The site on this target sets an awkward chemical problem. Acidic and basic residues lie close together on neighboring strands, beside a patch of small and nonpolar residues and a loop containing glycine. A binder has to satisfy the charges without placing like against like, and still cover the nonpolar surface closely. The target is the sensory rhodopsin transducer from Terrabacteria group bacterium ANGP1, and the binder is a nanobody. All structures and binding effects described here are computational predictions; none has been measured.

Target sequence: MHSEGALTWYIPDAYLPAGGSGPLVGHEAICVLNTSDERAHIEVDFYFEDREPHPGVAFSVGPRRTLHVRTDRPHMLGGFAVPRQVPYAMRVRASVPVVVQYSRMDVTQPNLTLMTCVAYAGR

Starting nanobody sequence: QVQLVESGGGSVQAGGSLRLSCAASGRTSSIYLMAWFRQAPGKERENVAVINWIFDRTYYAESVKGRFTISRDNAKNTVYLQMNSLKPEDTAVYYCAALTADGPGNLGESSFNYWGQGTQVTVSS

Predicted complex (target, then binder):
Amino acid sequence: MHSEGALTWYIPDAYLPAGGSGPLVGHEAICVLNTSDERAHIEVDFYFEDREPHPGVAFSVGPRRTLHVRTDRPHMLGGFAVPRQVPYAMRVRASVPVVVQYSRMDVTQPNLTLMTCVAYAGR
Amino acid sequence: QVQLVESGGGSVQAGGSLRLSCAASGRTSSIYLMAWFRQAPGKERENVAVINWIFDRTYYAESVKGRFTISRDNAKNTVYLQMNSLKPEDTAVYYCAALTADGPGNLGESSFNYWGQGTQVTVSS
Repeated sequence: MHSEGALTWYIPDAYLPAGGSGPLVGHEAICVLNTSDERAHIEVDFYFEDREPHPGVAFSVGPRRTLHVRTDRPHMLGGFAVPRQVPYAMRVRASVPVVVQYSRMDVTQPNLTLMTCVAYAGR
Repeated sequence: QVQLVESGGGSVQAGGSLRLSCAASGRTSSIYLMAWFRQAPGKERENVAVINWIFDRTYYAESVKGRFTISRDNAKNTVYLQMNSLKPEDTAVYYCAALTADGPGNLGESSFNYWGQGTQVTVSS
């Protein structure tokens, strides 16, 4: 079976907004699509403007599956708590080719905002 | 289901070198991370070096960068810690640890679910 995508992905603009007080909770998601017949092992490095990177956060995505990892849920990041309201970036590595998408929902403003983009595929 | 056995500890004068070994046995094909931690008397256990078994990537504490090297021998399921330019501050019990790929993890101590018994390293002035 052939898989599609890339082994390295970059999300240069990440930001975990405040959670808000309403029924919708502000958050981010890293979405990984594994179209291959092998388990995809993922490693994420977190880069900041004013501190050293936090490397080596790991998870996996089963064969022919997707996984949506919320950055506001430390248990999905092996216990790593992403600081809210701090600009950061991510490098996502995979053991087999995958496709990576990023989304952010900010519910702190009167006009609630949602953005999504496919991450930048590395060479 | 993974057993870890350390060896190579001992006493050495400052400036010297030691090489620690950690032999893994059991269900070793599921190992994702291998690490060395150390605990000096009266201090919390700290991460020294980690090797990611899948991506062949290494991570080091700032206090040991440039002096310590973690490596592995896949044929023997063994991880090494080469410790050069040793200082009295490196005196500690060194523990080998492993994480299997059963769930999400990071480089922190709590992510590691298998531990060796530890080996003493003593660096004298």

Numbering is sequential along each chain, so nanobody positions may differ from standard antibody schemes. On the target, Glu43 and Asp45 supply negative charge, Arg39, Arg91 and Arg93 supply positive charge, and Val57, Ala58 and Phe59 form much of the nonpolar patch. The starting nanobody reaches this surface with all three of its binding loops, CDR1, CDR2 and CDR3.

## Trial 1: Leu33→Arg

The mutation Leu33→Arg, in CDR1, is computed to be favorable, and it is carried forward as the running best. Leu33 makes no lasting contact with the target. Arg33 forms a salt bridge with the target's Glu43, and its side chain hydrogen-bonds to the backbone of Gly56. The likely reason is charge: a positive side chain now meets an acid that leucine could not engage.

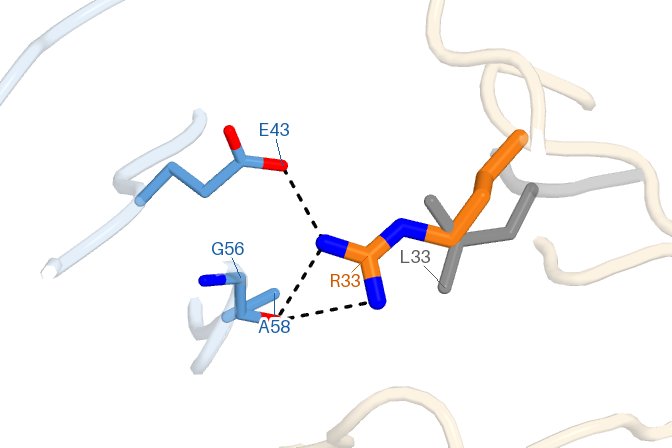
Leu33→Arg in close-up, with the old side chain in gray, the new one in orange and the target's Glu43, Gly56 and Ala58 in blue. In every panel, a dashed line is a polar contact in that particular model; some don't hold up in repeat predictions, and the text doesn't count them.

## Trial 2: Ile54→Tyr/Gly105→Leu

Ile54→Tyr in CDR2 and Gly105→Leu in CDR3 together rank far worse than the running best, which stays unchanged. Ile54 packs against the target's His41, while Gly105 shares a backbone-to-backbone hydrogen bond with Ala58. The double mutant has no reliably predicted placement, so its new contacts cannot be read. Leucine may bring too much bulk to a spot where glycine has no side chain, but the pair is not separated.

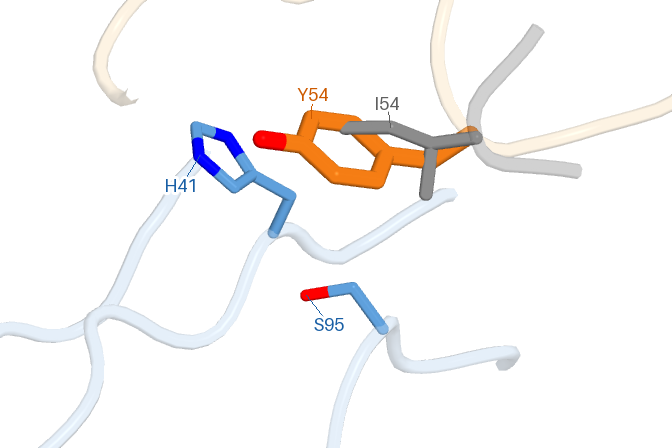
Ile54→Tyr in close-up, with the target's His41 and Ser95.

## Trial 3: Ala101→Tyr/Gly103→Ser

With Ala101→Tyr and Gly103→Ser, both in CDR3, computed binding goes up, and both mutations join the running best. Ala101 only grazes the target's His41 and Ser60. Tyr101 packs against Arg39 and His41, and its backbone hydrogen-bonds to Ser60. Ser103, like Gly103 before it, has only marginal contact with Ala58. The larger aromatic side chain probably helps by covering more surface, although the two mutations are not tested apart.

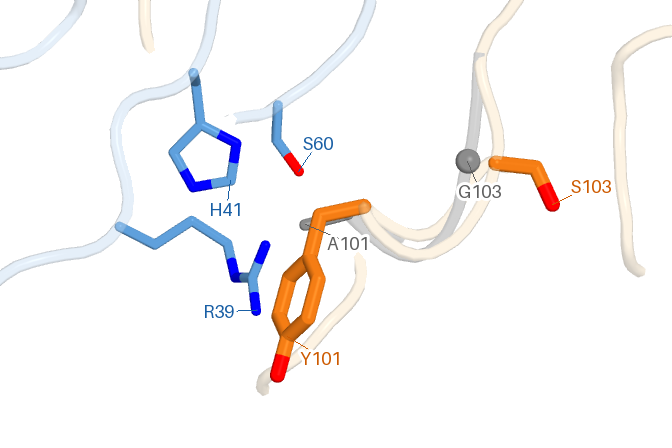
Ala101→Tyr and Gly103→Ser in close-up, with the target's Arg39, His41 and Ser60.

## Trial 4: Tyr32→Met/Phe55→Leu

Tyr32→Met in CDR1 and Phe55→Leu in CDR2 are jointly predicted to diminish binding by a wide margin, and neither is kept. In the running best, Tyr32 packs on the target's His41 and Ala58, and Phe55 covers His41, Ile42, Glu43, Arg93 and Ala94. The variant's pose is too uncertain to show what replaces these contacts. Both new side chains are still nonpolar, so the size of the drop has no clear explanation.

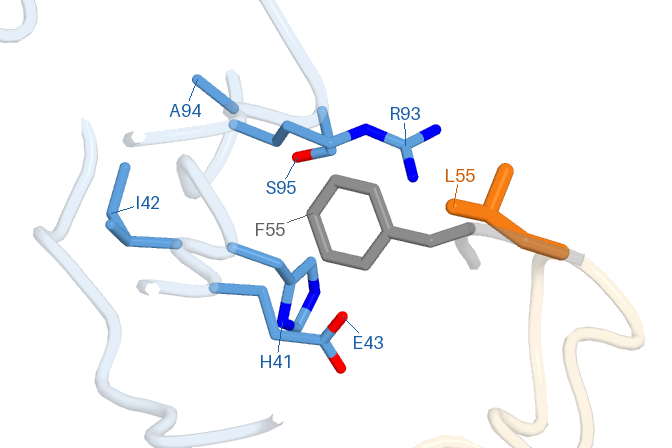
Phe55→Leu in close-up, the variant laid onto the earlier design's pose, with the target's His41, Ile42, Glu43, Arg93, Ala94 and Ser95.

## Trial 5: Ile54→Trp

Ile54→Trp, in CDR2, ranks level with the running best and is not adopted. Ile54 packs on the target's His41 and Ser95; Trp54 keeps the His41 packing, adds a hydrogen bond to that residue and leaves Ser95. The whole nanobody also shifts. Tyr101 gains contacts with His41, Phe59 and Ser60, but Arg33 loses its salt bridge with Glu43 and Tyr59 its hydrogen bond to the same acid. Gains and losses plausibly cancel.

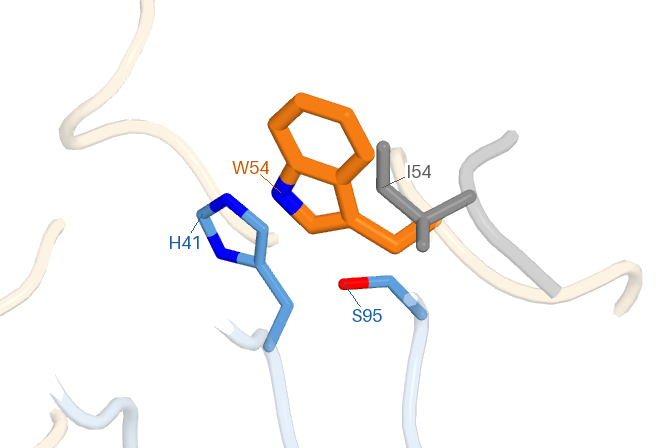
Ile54→Trp in close-up, with the target's His41 and Ser95.

## Trial 6: Trp53→Leu/Ile54→Tyr/Phe55→Leu

The CDR2 triple mutation Trp53→Leu/Ile54→Tyr/Phe55→Leu is superior by the score and becomes the running best. Position 53 has no steady target contact before or after. Tyr54 still packs on the target's His41 but not on Ser95. Leu55 touches Glu43, Ala94 and Ser95, a smaller footprint than Phe55 had. Meanwhile Asn52 and Tyr59 now pack on Glu43, and Leu107 on Pro55. Perhaps the smaller Leu55 lets its neighbors settle closer, but the trial cannot say which of the three mutations matters.

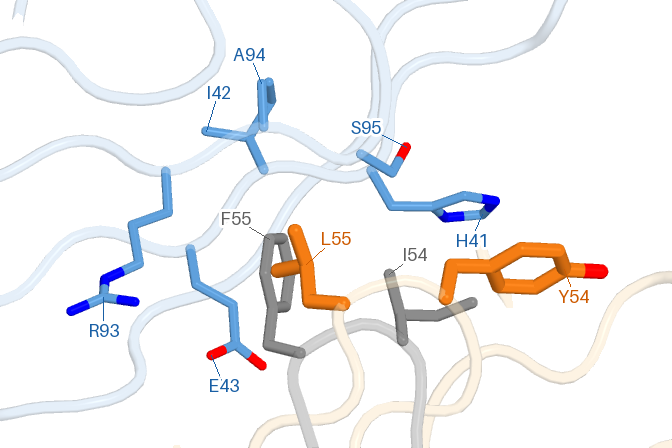
Phe55→Leu and Ile54→Tyr in close-up, with the target's His41, Ile42, Glu43, Arg93, Ala94 and Ser95.

## Trial 7: Arg57→Lys/Leu107→Pro

Arg57→Lys in CDR2 with Leu107→Pro in CDR3 is computed to be strongly unfavorable, and the running best stands. Arg57 forms salt bridges with the target's Glu43 and Asp45, yet sits close to the like-charged Arg91 and Arg93. Leu107 packs on Pro55 and Gly56. No trustworthy pose emerges for the variant. Lysine keeps the positive charge, so the stiffer backbone of proline may be the larger disturbance, though this remains untested.

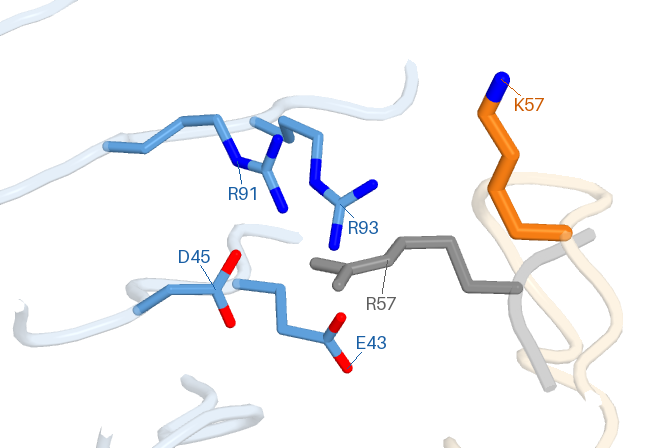
Arg57→Lys in close-up, with the target's Glu43, Asp45, Arg91 and Arg93.

## Trial 8: Asn52→Arg/Gly105→Met

Together, Asn52→Arg in CDR2 and Gly105→Met in CDR3 send computed binding down steeply, and both are dropped. Asn52 hydrogen-bonds to the target's Glu43 and packs on it, and Gly105 holds its backbone pairing with Ala58. How the variant would sit is not predicted with confidence. An arginine near Glu43 is not an obvious charge mismatch; the bulk of methionine in place of glycine is the likelier problem, but no single mutant confirms it.

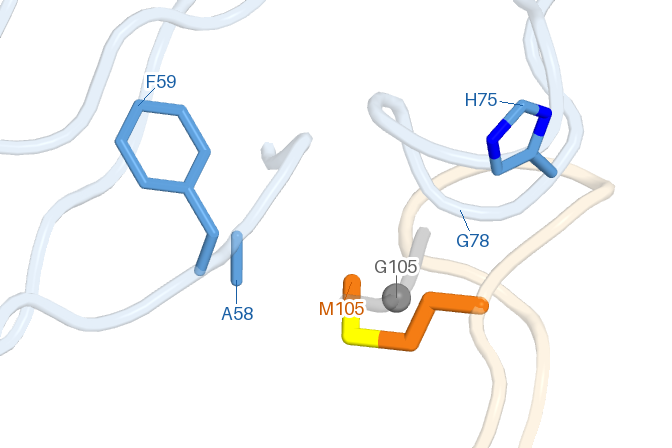
Gly105→Met in close-up, the variant laid onto the earlier design's pose, with the target's Ala58, Phe59, His75 and Gly78.

## Trial 9: Arg33→Gly/Gly105→Thr

Arg33→Gly in CDR1, paired with Gly105→Thr in CDR3, is far inferior by the score, so the running best is retained. Arg33 provides the salt bridge with the target's Glu43 and the hydrogen bond to the backbone of Gly56. Glycine has no side chain with which to make either, which probably contributes to the loss. Thr105 also replaces the glycine that pairs with Ala58. The model does not settle on a pose, and the two effects stay entangled.

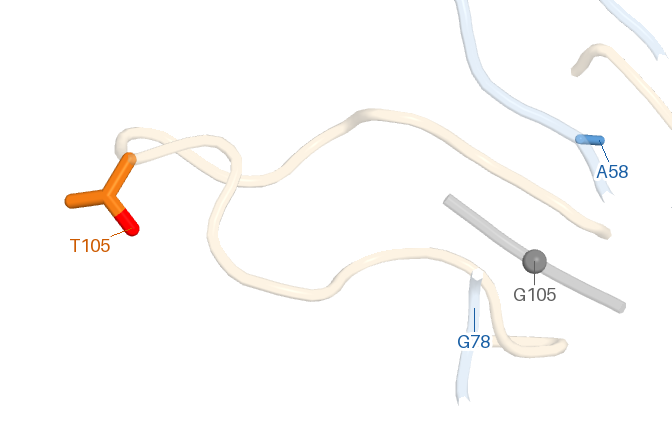
Gly105→Thr in close-up, the variant laid onto the earlier design's pose, with the target's Ala58 and Gly78.

## Trial 10: Tyr54→His/Arg57→Trp

Tyr54→His and Arg57→Trp, both in CDR2, leave computed binding essentially unchanged, and neither is carried forward. The nanobody's His54 still packs on the target's His41. Trp57 gives up the salt bridges with Glu43 and Asp45 and packs on Glu43 and Gly56 instead. Tyr59 loses its hydrogen bond to Glu43, while Asn106 gains one to the target's own His54. Removing the positive charge also ends its closeness to Arg91 and Arg93, which may offset the lost salt bridges.

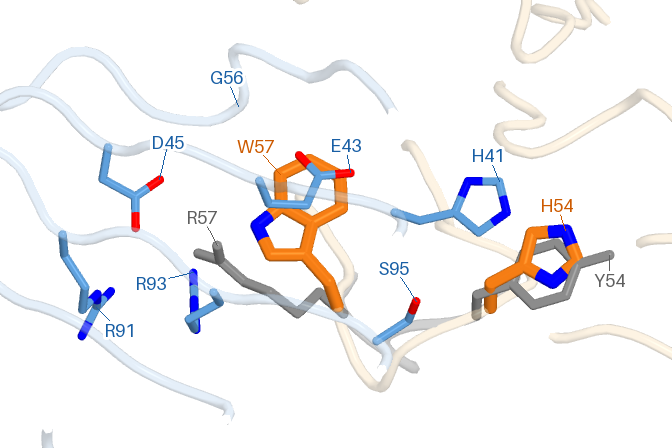
Arg57→Trp and Tyr54→His in close-up, with the target's His41, Glu43, Asp45, Gly56, Arg91, Arg93 and Ser95.

## Trial 11: Arg57→Val/Asn106→Thr

The pair Arg57→Val in CDR2 and Asn106→Thr in CDR3 is predicted to boost binding and is adopted into the running best. Val57 forgoes both salt bridges but still packs on the target's Arg93. Thr106 packs on Gly78, where Asn106 had hydrogen-bonded to the backbone. One plausible gain is that an uncharged side chain no longer sets positive charge beside Arg91 and Arg93. The contribution of Thr106 is not isolated.

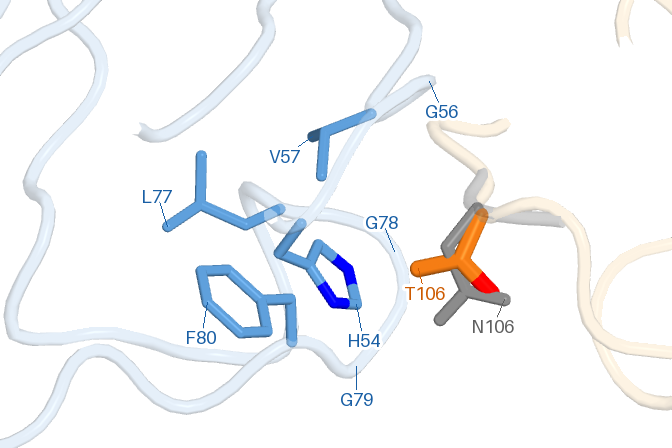
Asn106→Thr in close-up, with the target's His54, Gly56, Val57, Leu77, Gly78, Gly79 and Phe80.

## Trial 12: Leu55→Phe/Tyr101→Phe

Leu55→Phe in CDR2 and Tyr101→Phe in CDR3 rank far worse as a pair, and the running best is unaltered. Phe55 adds packing on the target's His41 and loses it on Arg93. Phe101 keeps every contact of Tyr101: Arg39, His41 and the backbone hydrogen bond to Ser60. Elsewhere, Tyr32 even gains a hydrogen bond to the backbone of Ile42, while Pro104 leaves Gly78. These contacts do not account for so large a fall.

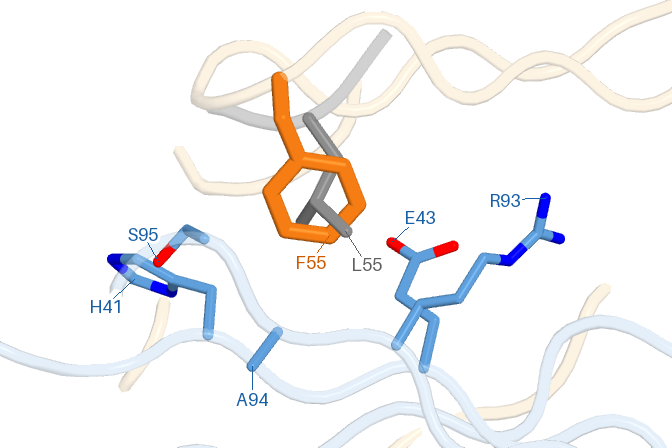
Leu55→Phe in close-up, with the target's His41, Glu43, Arg93, Ala94 and Ser95.

## Trial 13: Ser29→Asp

Ser29→Asp, in CDR1, makes no real difference to the predicted ranking, and the running best keeps Ser29. Neither side chain has a steady contact with the target. The new negative charge apparently sits too far from the interface to matter much.

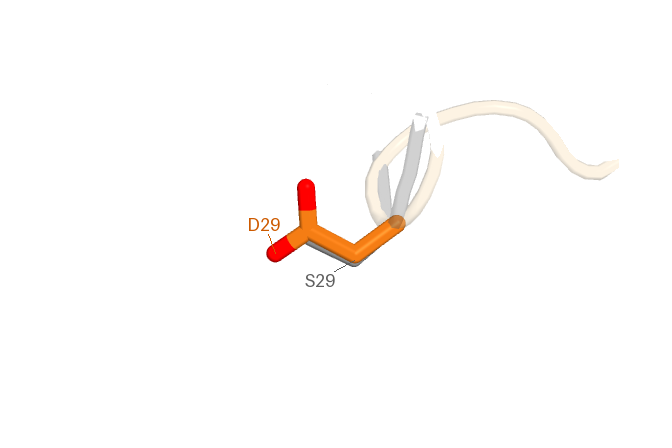
Ser29→Asp in close-up, with no target residue close enough to be drawn.

## Trial 14: Tyr32→Arg/Tyr59→Trp

Tyr32→Arg in CDR1 and Tyr59→Trp in CDR2 are together predicted to diminish binding, and both are set aside. Arg32 packs on the target's Ala58 and Phe59 but no longer on His41. Trp59 stays on Pro55 but loses Gly56 and the hydrogen bond to Glu43. Placing a charged side chain against nonpolar Ala58 and Phe59 is a likely cost, though the share of each mutation is unknown.

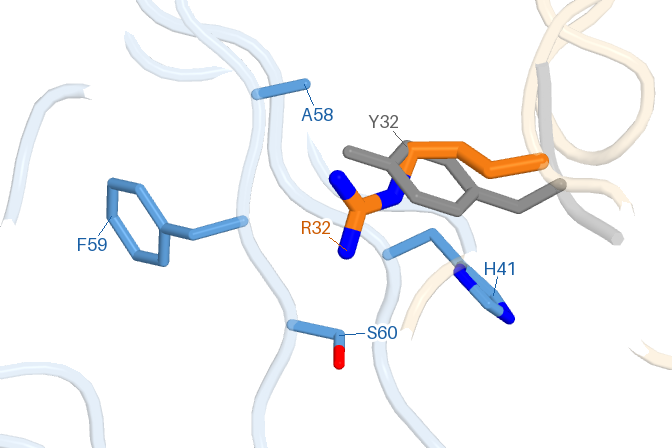
Tyr32→Arg in close-up, with the target's His41, Ala58, Phe59 and Ser60.

## Trial 15: Ser29→Asp/Tyr32→Met

Ser29→Asp and Tyr32→Met, both in CDR1, rank better as a pair and are carried into the running best. Asp29 again has no steady contact. Met32 keeps the packing of Tyr32 on the target's His41 and Ala58 and extends it to Phe59, a nonpolar match that may explain the gain. Because Ser29→Asp alone changes little, the improvement points to Met32, or to the two acting together.

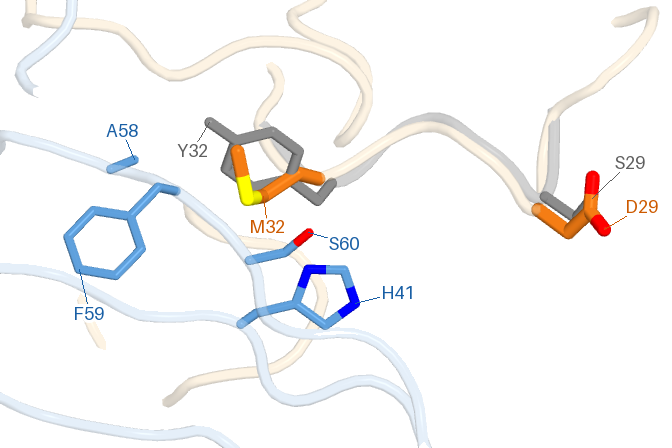
Tyr32→Met and Ser29→Asp in close-up, with the target's His41, Ala58, Phe59 and Ser60.

## The best design

The nanobody from Trial 15 is the best overall, and is predicted to bind far better than the starting design.

Final nanobody sequence: QVQLVESGGGSVQAGGSLRLSCAASGRTDSIMRMAWFRQAPGKERENVAVINLYLDVTYYAESVKGRFTISRDNAKNTVYLQMNSLKPEDTAVYYCAALTYDSPGTLGESSFNYWGQGTQVTVSS

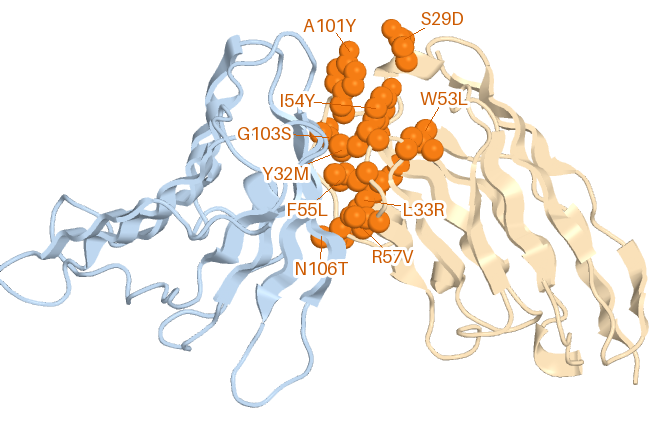
The whole final complex, target in pale blue and nanobody in pale orange, with the side chains that differ from the start as orange spheres.

## What this target wants from a binder

The predictions favor a positive side chain at nanobody position 33, facing the target's Glu43; Leu33→Arg is the clearest single gain. Asn52 and Tyr59 also hydrogen-bond to Glu43, and their tested replacements fare worse, though always with a partner mutation.

Position 105 favors glycine, beside Ala58: leucine, methionine and threonine all accompany large losses, but never alone. At position 57, uncharged valine appears in a gain and tryptophan in a neutral result, which suggests avoiding extra positive charge near Arg91 and Arg93.

Position 32 favors a nonpolar side chain over His41, Ala58 and Phe59. Methionine does well there in the later design but not in the earlier pairing with Phe55→Leu, so context matters. Leucine at 55 is likewise context-dependent. Position 54 accepts several aromatic side chains over His41, and tyrosine at 101 adds useful cover near Arg39 and His41. Leu107, against Pro55 and Gly56, is best left alone, since its change to proline comes with a large predicted loss.